# Fitting a nanobody to an anti-sigma factor antagonist

A phenylalanine sits on a loop of our target, an anti-sigma factor antagonist from Nitrospirota. Around it lies a mixed surface of loops and helices, and we are going to ask what a nanobody should put against that surface.

Here is the target: MQITERRIGQSIILDLTGELSYANRTTFKAAVERSKRAGCRHLILNMQGVRFLDSSALGTLALLAQSFPAAQGMVSLLNPQSYVKEIITLANLHQILPVYNSEQDALAGSRLPAAG

And here is the starting nanobody: DVQLVESGGGLVQAGGSLRLSCAASGFTFSNYWMYWGRQAPGKGREWVSFINKDGSFTAYASSVKGRFTISRDNAKNTLYLQMNNLKPEDTALYYCAKMDFESLSFEHDSWGQGTQVTVSS

The two are predicted to dock like this:
């Protein structure tokens, strides 16, 4: 797993490459925690380079989406492969884990979660 | 113990077909989504296809869509992958896996040892 962090205004984009899985969960979680400490309002996970994702990664994404306080912002996915989009929809996670197909739309999608 | 045993791999010429099978035991097969993954030598793992509990929903990586068909027989606890019009880039170790995202498991998925598919030009 390779992770590149980009800061754009109040947003941080994590460019993920390779697999998002149980085996690399610590590396991913550390990048998320650095983003939270940096005060990012919008954490965007660029999934374009993710070719493999397992059940533990889906669970981690669901908890991440739920762990952002409404006042601090949101987390969203950018350019996941089609099967990931289908899993998110079928698991009914799209309401708390928005999916965008362009970086411009992800950056523009700064609305607070429904509970906020 | 969860056991997943893949079979049906082998050497095939480009344009050929293979049917992979995955025999499952040690869990209630019909309660889980299943997937096929593959790993080529020196490369990372890649999703190939997945199927929901009753087979009503399937999805495919773009590189295999239209050529591969995933299916399952819940009465026989068996997962299948029909692979048609095989290409050299399909050469990989193919494995099946039990998917459990609905329980939000934080453990790795259970997967088999894999079956080798080698596609010659």
């Amino acid at each position: 797993m390779q992770i590149t962090e980009r800061r754009i205004g109040q947003s941080i984009i994590l460019d993920l490459t390779g697999e998002l899985s149980y085996a690399n969960r610590t590396t991913f979680k550390a990048a998320v925690e650095r983003s939270k400490r940096a005060g990012c309002r919008h954490l965007i996970l660029n999934m374009q380079g993710v070719r493999f994702l397992d059940s533990s990664a889906l669970g981690t994404l669901a908890l991440l989406a739920q762990s952002f306080p409404a006042a601090q912002g949101m987390v969203s996915l950018l350019n996941p492969q089609s099967y990931v989009k289908e899993i998110i929809t079928l698991a009914n996670l799209h309401q708390i884990l928005p999916v965008y197909n362009s970086e411009q739309d992800a950056l523009a999608g700064s609305r607070l979660p429904a509970a906020g | 113990d969860v056991q997943l045993v893949e079979s049906g791999g082998g050497l095939v010429q480009a344009g050929g077909s293979l049917r992979l099978s995955c025999a499952a035991s040690g869990f209630t097969f019909s309660n889980y989504w299943m997937y096929w993954g593959r790993q080529a030598p020196g490369k990372g793992r890649e999703w190939v296809s997945f199927i929901n509990k009753d087979g009503s929903f399937t999805a495919y990586a773009s590189s295999v869509k239209g050529r591969f068909t995933i299916s399952r027989d819940n009465a026989k606890n068996t997962l299948y992958l029909q692979m048609n019009n095989l290409k050299p880039e399909d050469t990989a170790l193919y494995y099946c896996a039990k998917m459990d995202f609905e329980s939000l498991s934080f453990e790795h998925d259970s997967w088999g040892q894999g079956t080798q598919v080698t596609v010659s030009s």

Every structure and binding effect I describe is a model's prediction, and none is an experimental finding. Numbering runs sequentially along each chain, without an antibody scheme. Swaps are always in the binder, and each mutant is built from and compared with the best design so far, which I call the reference.

## CDR3 and its neighboring loops

The M99F+F101L mutant shows essentially unchanged predicted binding. The starting nanobody has no reliable placement on the target, whereas here two CDR3 residues find partners: Phe99 meets the target's Asp54, Ser55 and Leu58, and Leu101 shares that leucine. These contacts bring no clear gain, so the start remains the reference.

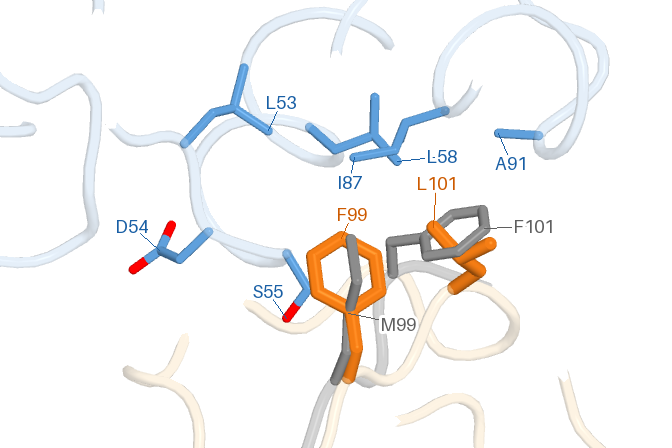
M99F+F101L near target Asp54, Ser55 and Leu58, with old side chains in gray, new ones in orange and target residues in blue. These views use one predicted model apiece and draw its polar contacts as dashes; the text goes by what most predictions agree on, which may be fewer bonds.

We try F50M+D100L+S105H+E107F, and modelled binding drops. This removes a ring from CDR2 and, in CDR3, replaces two acids with hydrophobic residues and a serine with histidine. Neither design docks convincingly, so contacts cannot tell us why.

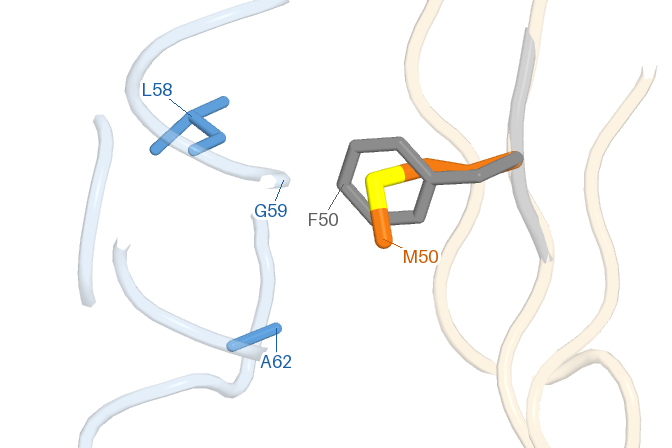
F50M beside target Leu58, Gly59 and Ala62, with the old binder laid onto the new pose.

Predicted affinity after W33F+F106Y: reduced. The CDR1 ring shrinks and a CDR3 ring gains a hydroxyl, but again there is no trustworthy pose to interpret. We stay with the start.

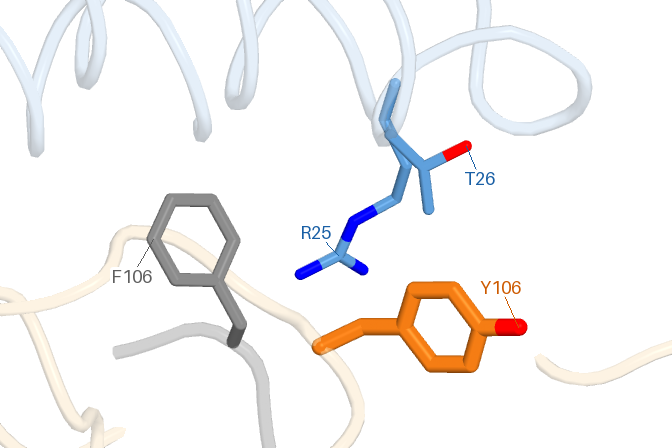
F106Y near target Arg25 and Thr26, with the old binder superimposed on the new pose.

If I have to sum up the prediction for W33F+M99F+F101L+H108N in a word, it's better. The binder now settles into place. Its Phe99 lies against target Leu53, Asp54, Ser55, Leu58 and Ile87, a largely hydrophobic setting that suits a phenyl ring. Its Leu101 covers target Ile87, Leu90 and Ala91, while Phe33 reaches target Leu90 and Asn108 meets target Tyr22.

M99F+F101L alone is neutral, so W33F, H108N or both appear to make the difference, perhaps in concert with that pair. All four swaps enter the reference.

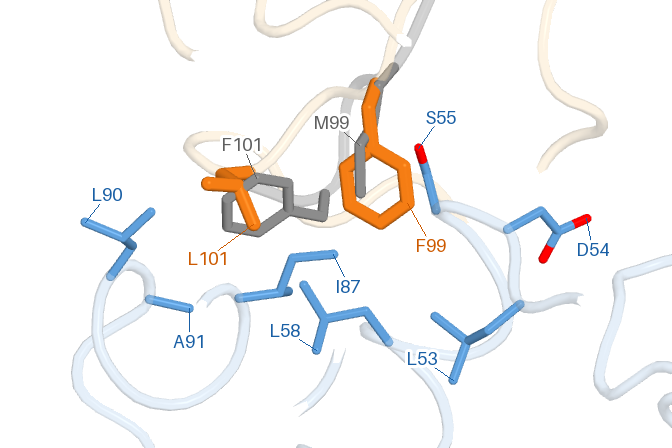
M99F+F101L among target Leu53, Leu58, Ile87, Leu90 and Ala91.

## Along the target's helices

In our computational screen, L104Y is predicted to leave binding about the same. In CDR3, Leu104 only grazes target Gly59 and Ala62; tyrosine rests on both and reaches Leu93. Meanwhile, binder Ala59 loses target Tyr83, and binder Leu101 loses target Ile87. Gains and losses may cancel, and we keep leucine.

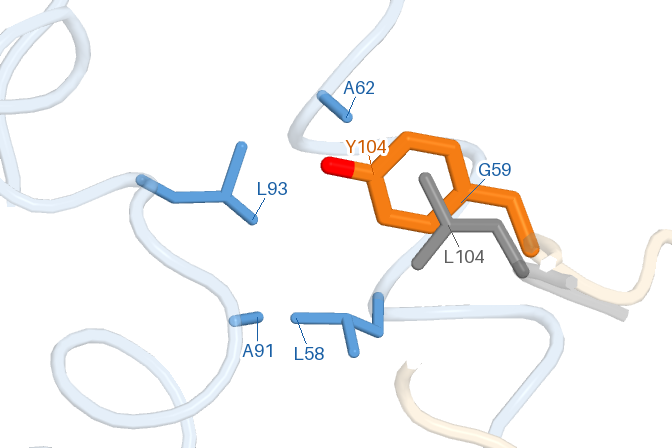
L104Y beside target Gly59, Ala62 and Leu93.

The F50G+F106Y mutant shows improved predicted binding and becomes the reference. The contacts don't explain this. Glycine gives up the hold that binder Phe50 has on target Tyr83 and Ile87, and Tyr106 touches target Gly59 and Leu63 just as phenylalanine does. Binder Leu101 and Asp109 also lose some packing. Removing a bulky ring might let the surfaces settle differently, but I can't credit either swap alone.

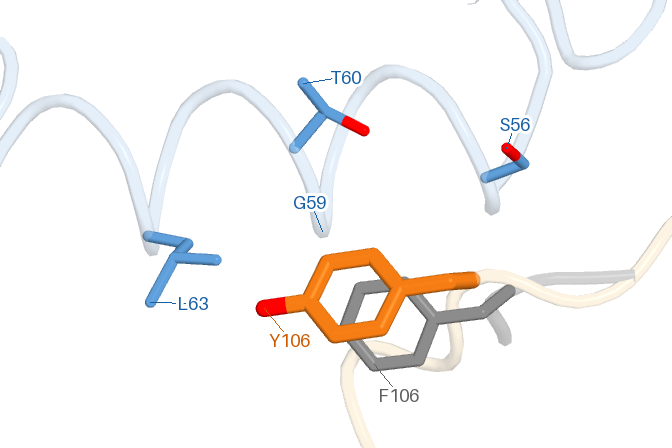
F106Y near target Ser56, Gly59, Thr60 and Leu63.

We try F57L+F99M, and binding holds steady, per the model. In CDR2, Leu57 keeps target Leu90 but releases Glu86, which binder Ala59 picks up. Met99 retains the ring's partners except target Leu53, suggesting that a long, flexible hydrophobic chain can do much the same job. Neither swap is kept.

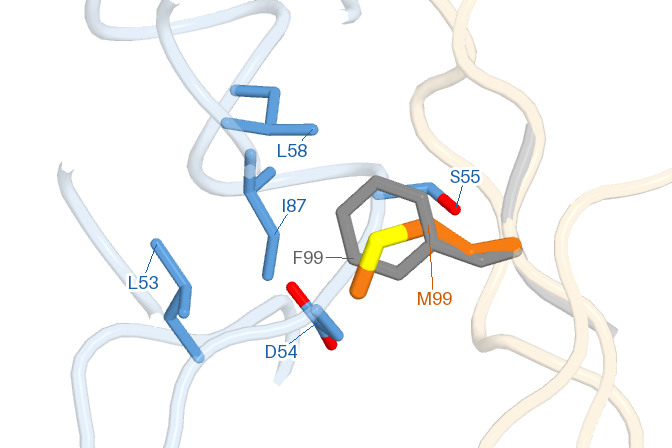
F99M among target Leu53, Asp54, Ser55, Leu58 and Ile87.

## Around the target's Ser55

Computed affinity after D100K+N108L: reduced. Binder Asp100 hardly reaches target Ser55, whereas Lys100 makes a backbone hydrogen bond to it. Leu108 stays on target Tyr22, and binder Leu104 and Asp109 gain packing. So added contacts needn't mean a better design. The charge reversal or the loss of a polar amide could be responsible, and we leave both behind.

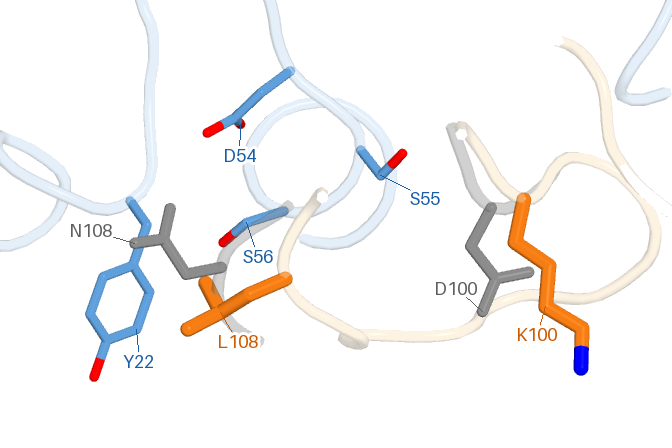
D100K+N108L near target Tyr22, Asp54 and Ser55.

Summing up the prediction for F99Y+D109N: far worse. The mutant no longer has a dependable pose. In the reference, Phe99 sits among the target's Leu53, Leu58 and Ile87, where an added hydroxyl may be costly to bury. Binder Asp109 hydrogen-bonds to the side chain and backbone of target Ser55. Asparagine should relieve its repulsion from nearby target Asp54, but may accept those bonds less well. Either swap could do the damage.

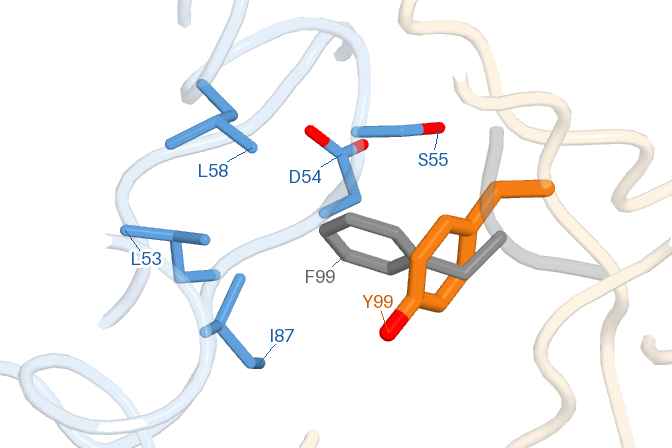
F99Y near target Leu53, Leu58 and Ile87, with the mutant laid onto the earlier design's pose.

Our screen predicts that Y106T leaves binding roughly unchanged. The binder's tyrosine leans on target Gly59 and Leu63, while threonine merely brushes target Tyr22 and Ser56. That ring's packing therefore seems dispensable here, though with no gain from the swap, tyrosine stays.

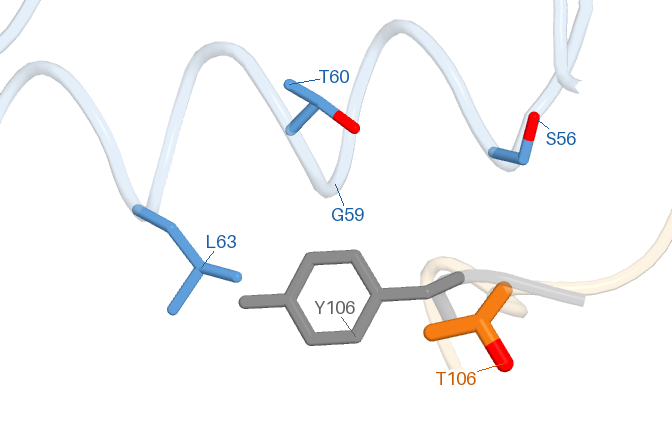
Y106T beside target Ser56, Gly59 and Leu63.

## CDR2 beside the target's Glu86 and Leu90

The F57I mutant shows improved binding in the model and is our new reference. Isoleucine keeps both of phenylalanine's partners, target Glu86 and Leu90, and binder Ala59 now touches that glutamate too. A compact, beta-branched side chain may fit this helix more snugly. Recall that the neutral F57L+F99M mutant also gains the Ala59 contact, but its leucine lets go of Glu86. Shape may matter, although the accompanying swap clouds that comparison.

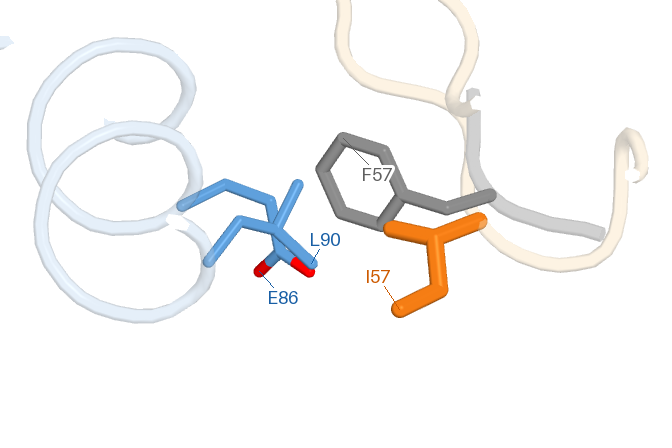
F57I against target Glu86 and Leu90.

## CDR3 and the framework's contact with target Glu19

We try S105H+N108I, and modelled binding drops sharply. Binder Ser105 fits against target Ser55, whereas the larger histidine only skims Ser56. Ile108 still meets target Tyr22, and binder Leu104 gains target Leu58, but the framework's Arg45 loses its packing and backbone hydrogen bond with target Glu19. As with N108L, an aliphatic residue at 108 accompanies a setback without being tested alone. The reference stands.

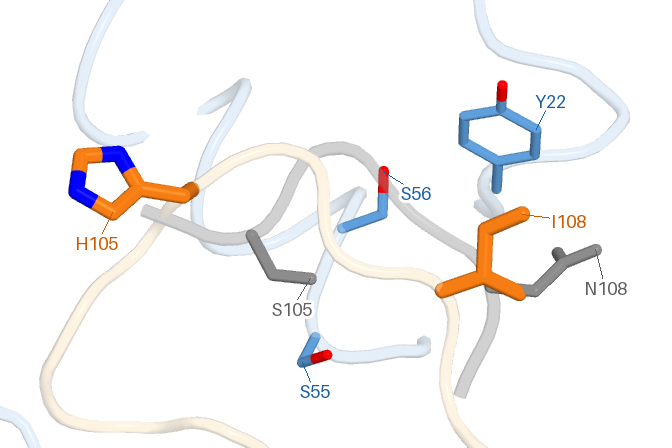
S105H+N108I near target Tyr22, Ser55 and Ser56.

Expected affinity after L104A: about the same. In the current reference, Leu104 rests on target Gly59 and Leu63; alanine makes no lasting contact. The same links between binder Arg45 and target Glu19 disappear again, so their loss alone probably doesn't explain the previous mutant's fall. Position 104 looks tolerant, and leucine remains.

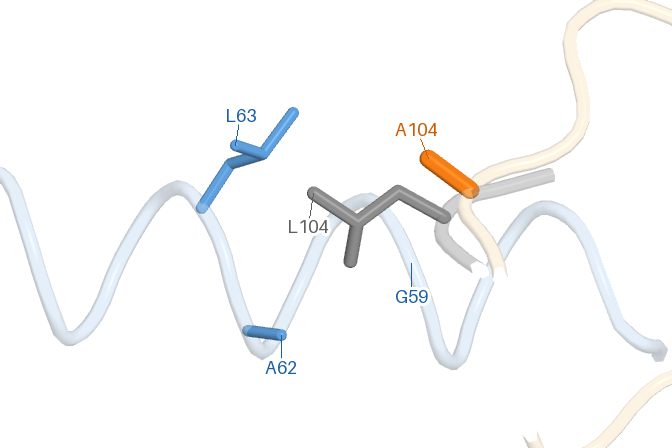
L104A beside target Gly59, Ala62 and Leu63.

## The target's Phe52 loop and adjoining helices

My summary of the prediction for F33I+Y35H+F99V+L104T is much worse, with no credible docking left. In the reference, binder Phe33 contacts target Leu90, binder Tyr35 contacts target Phe52, and binder Phe99 spans loop and helices. Shrinking all three plausibly removes too much packing surface. Threonine at 104 is a weaker suspect, since alanine is tolerated there. We keep none of these swaps.

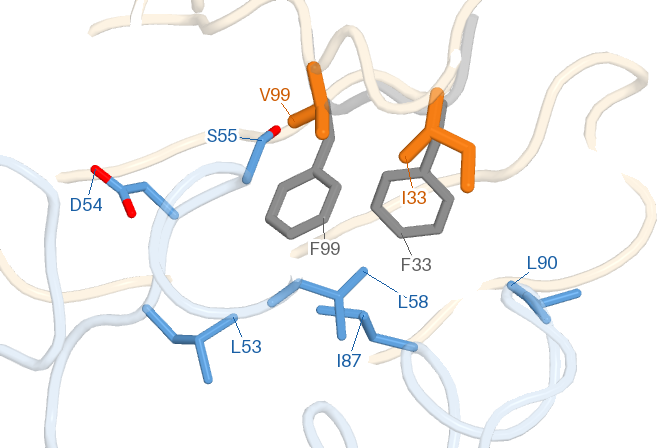
F33I+F99V near target Leu58, Ile87 and Leu90, with the mutant superimposed on the earlier design's pose.

In the screen, F99M+L104F+Y106F+N108H is predicted to weaken binding greatly. Met99 holds only target Ser55 and Ile87, giving up Leu53, Asp54 and Leu58, and framework Ser62 loses its backbone hydrogen bond to target Gln81. Phe104 trades target Leu63 for Ala62 and Leu93, Phe106 adds target Lys29 and Thr60, and His108 stays on target Tyr22. Methionine is tolerated in F57L+F99M, so I suspect the combination or the other swaps. Again the reference stands.

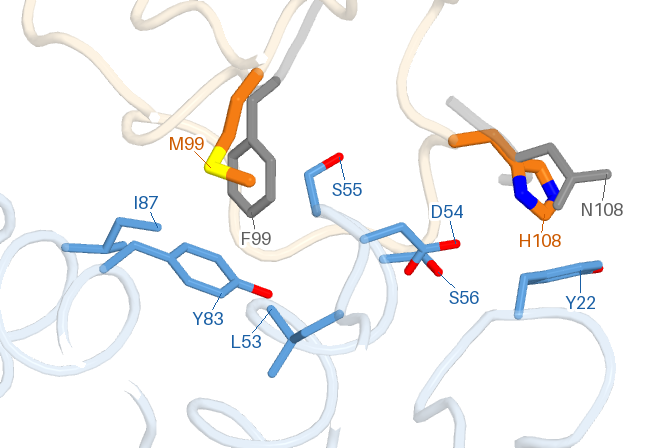
F99M+N108H among target Tyr22, Ser55, Tyr83 and Ile87.

The Y35A mutant shows severely reduced predicted binding. Here a single swap lets us assign the effect. Tyr35, in CDR1, lies against target Phe52, the phenylalanine we began with, and with alanine the binder finds no reliable pose. I infer that this aromatic pairing helps anchor the complex, though tyrosine may also support the binder's own loops. It stays.

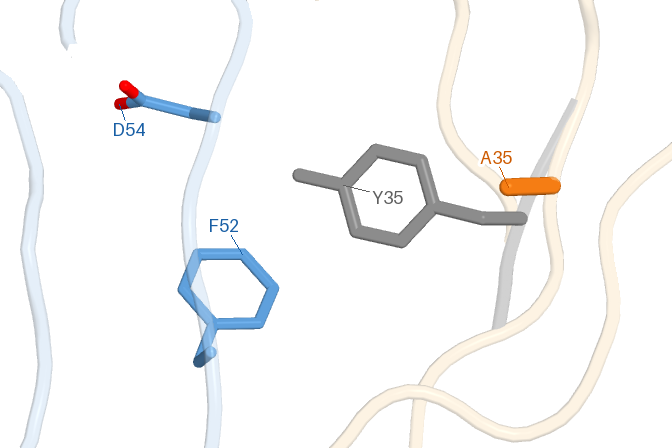
Y35A beside target Phe52 and Asp54.

We try F99A+Y106M, and binding falls steeply, per the model. Ala99 keeps just a glancing touch on target Ser55 in place of the ring's broad footprint. Met106 retains target Leu63 and adds Gly59 and Thr60, while framework Arg45 and Ser62 lose backbone hydrogen bonds to the target. Since position 106 tolerates threonine, the gap left at 99 is the likelier cause. Neither swap is kept.

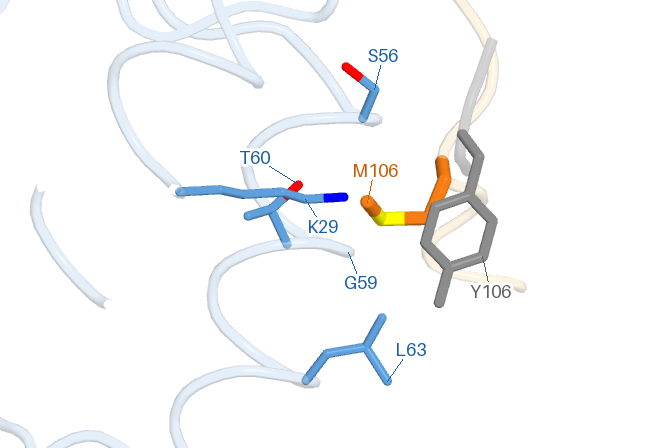
Y106M near target Gly59, Thr60 and Leu63.

## The whole interface

The best design is the F57I mutant, carrying W33F+F50G+F57I+M99F+F101L+F106Y+H108N in all. It has a confidently modelled interface and is predicted to bind far better than the start.

Here is its sequence: DVQLVESGGGLVQAGGSLRLSCAASGFTFSNYFMYWGRQAPGKGREWVSGINKDGSITAYASSVKGRFTISRDNAKNTLYLQMNNLKPEDTALYYCAKFDLESLSYENDSWGQGTQVTVSS

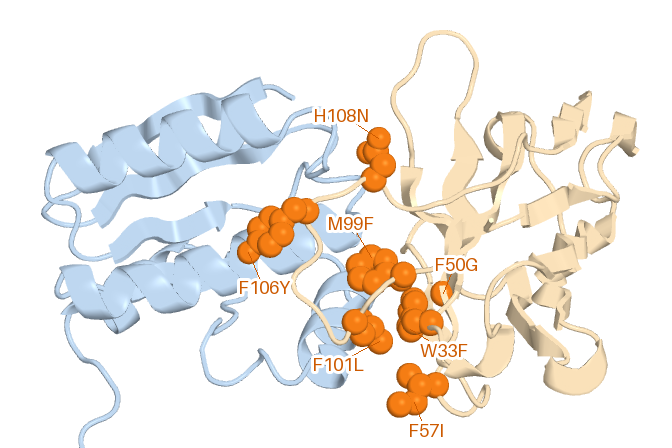
The final complex, with the target in pale blue, the binder in pale orange and side chains that differ from the start as orange spheres.

So what does this target want? The predictions favor a tyrosine at binder position 35 against target Phe52, and a large hydrophobic residue at 99, most dependably phenylalanine, among target Leu53, Leu58 and Ile87. They favor isoleucine at 57, which joins binder Phe33 and Leu101 around target Leu90.

Polar contacts border that patch: binder Asp100, Ser105 and Asp109 gather around target Ser55, and binder Asn108 meets target Tyr22. The framework takes part too, with Arg45 forming a salt bridge to target Glu19, Trp47 covering target Phe52, Tyr83 and Ile87, and Ser62 hydrogen-bonding to target Gln81.

Binder positions 104 and 106 appear more forgiving. The predictions argue against cutting 35 down to alanine and, less certainly because those swaps come in groups, against small or hydroxyl-bearing residues at 99, aliphatic ones at 108, and disturbing the binder's polar residues around target Ser55.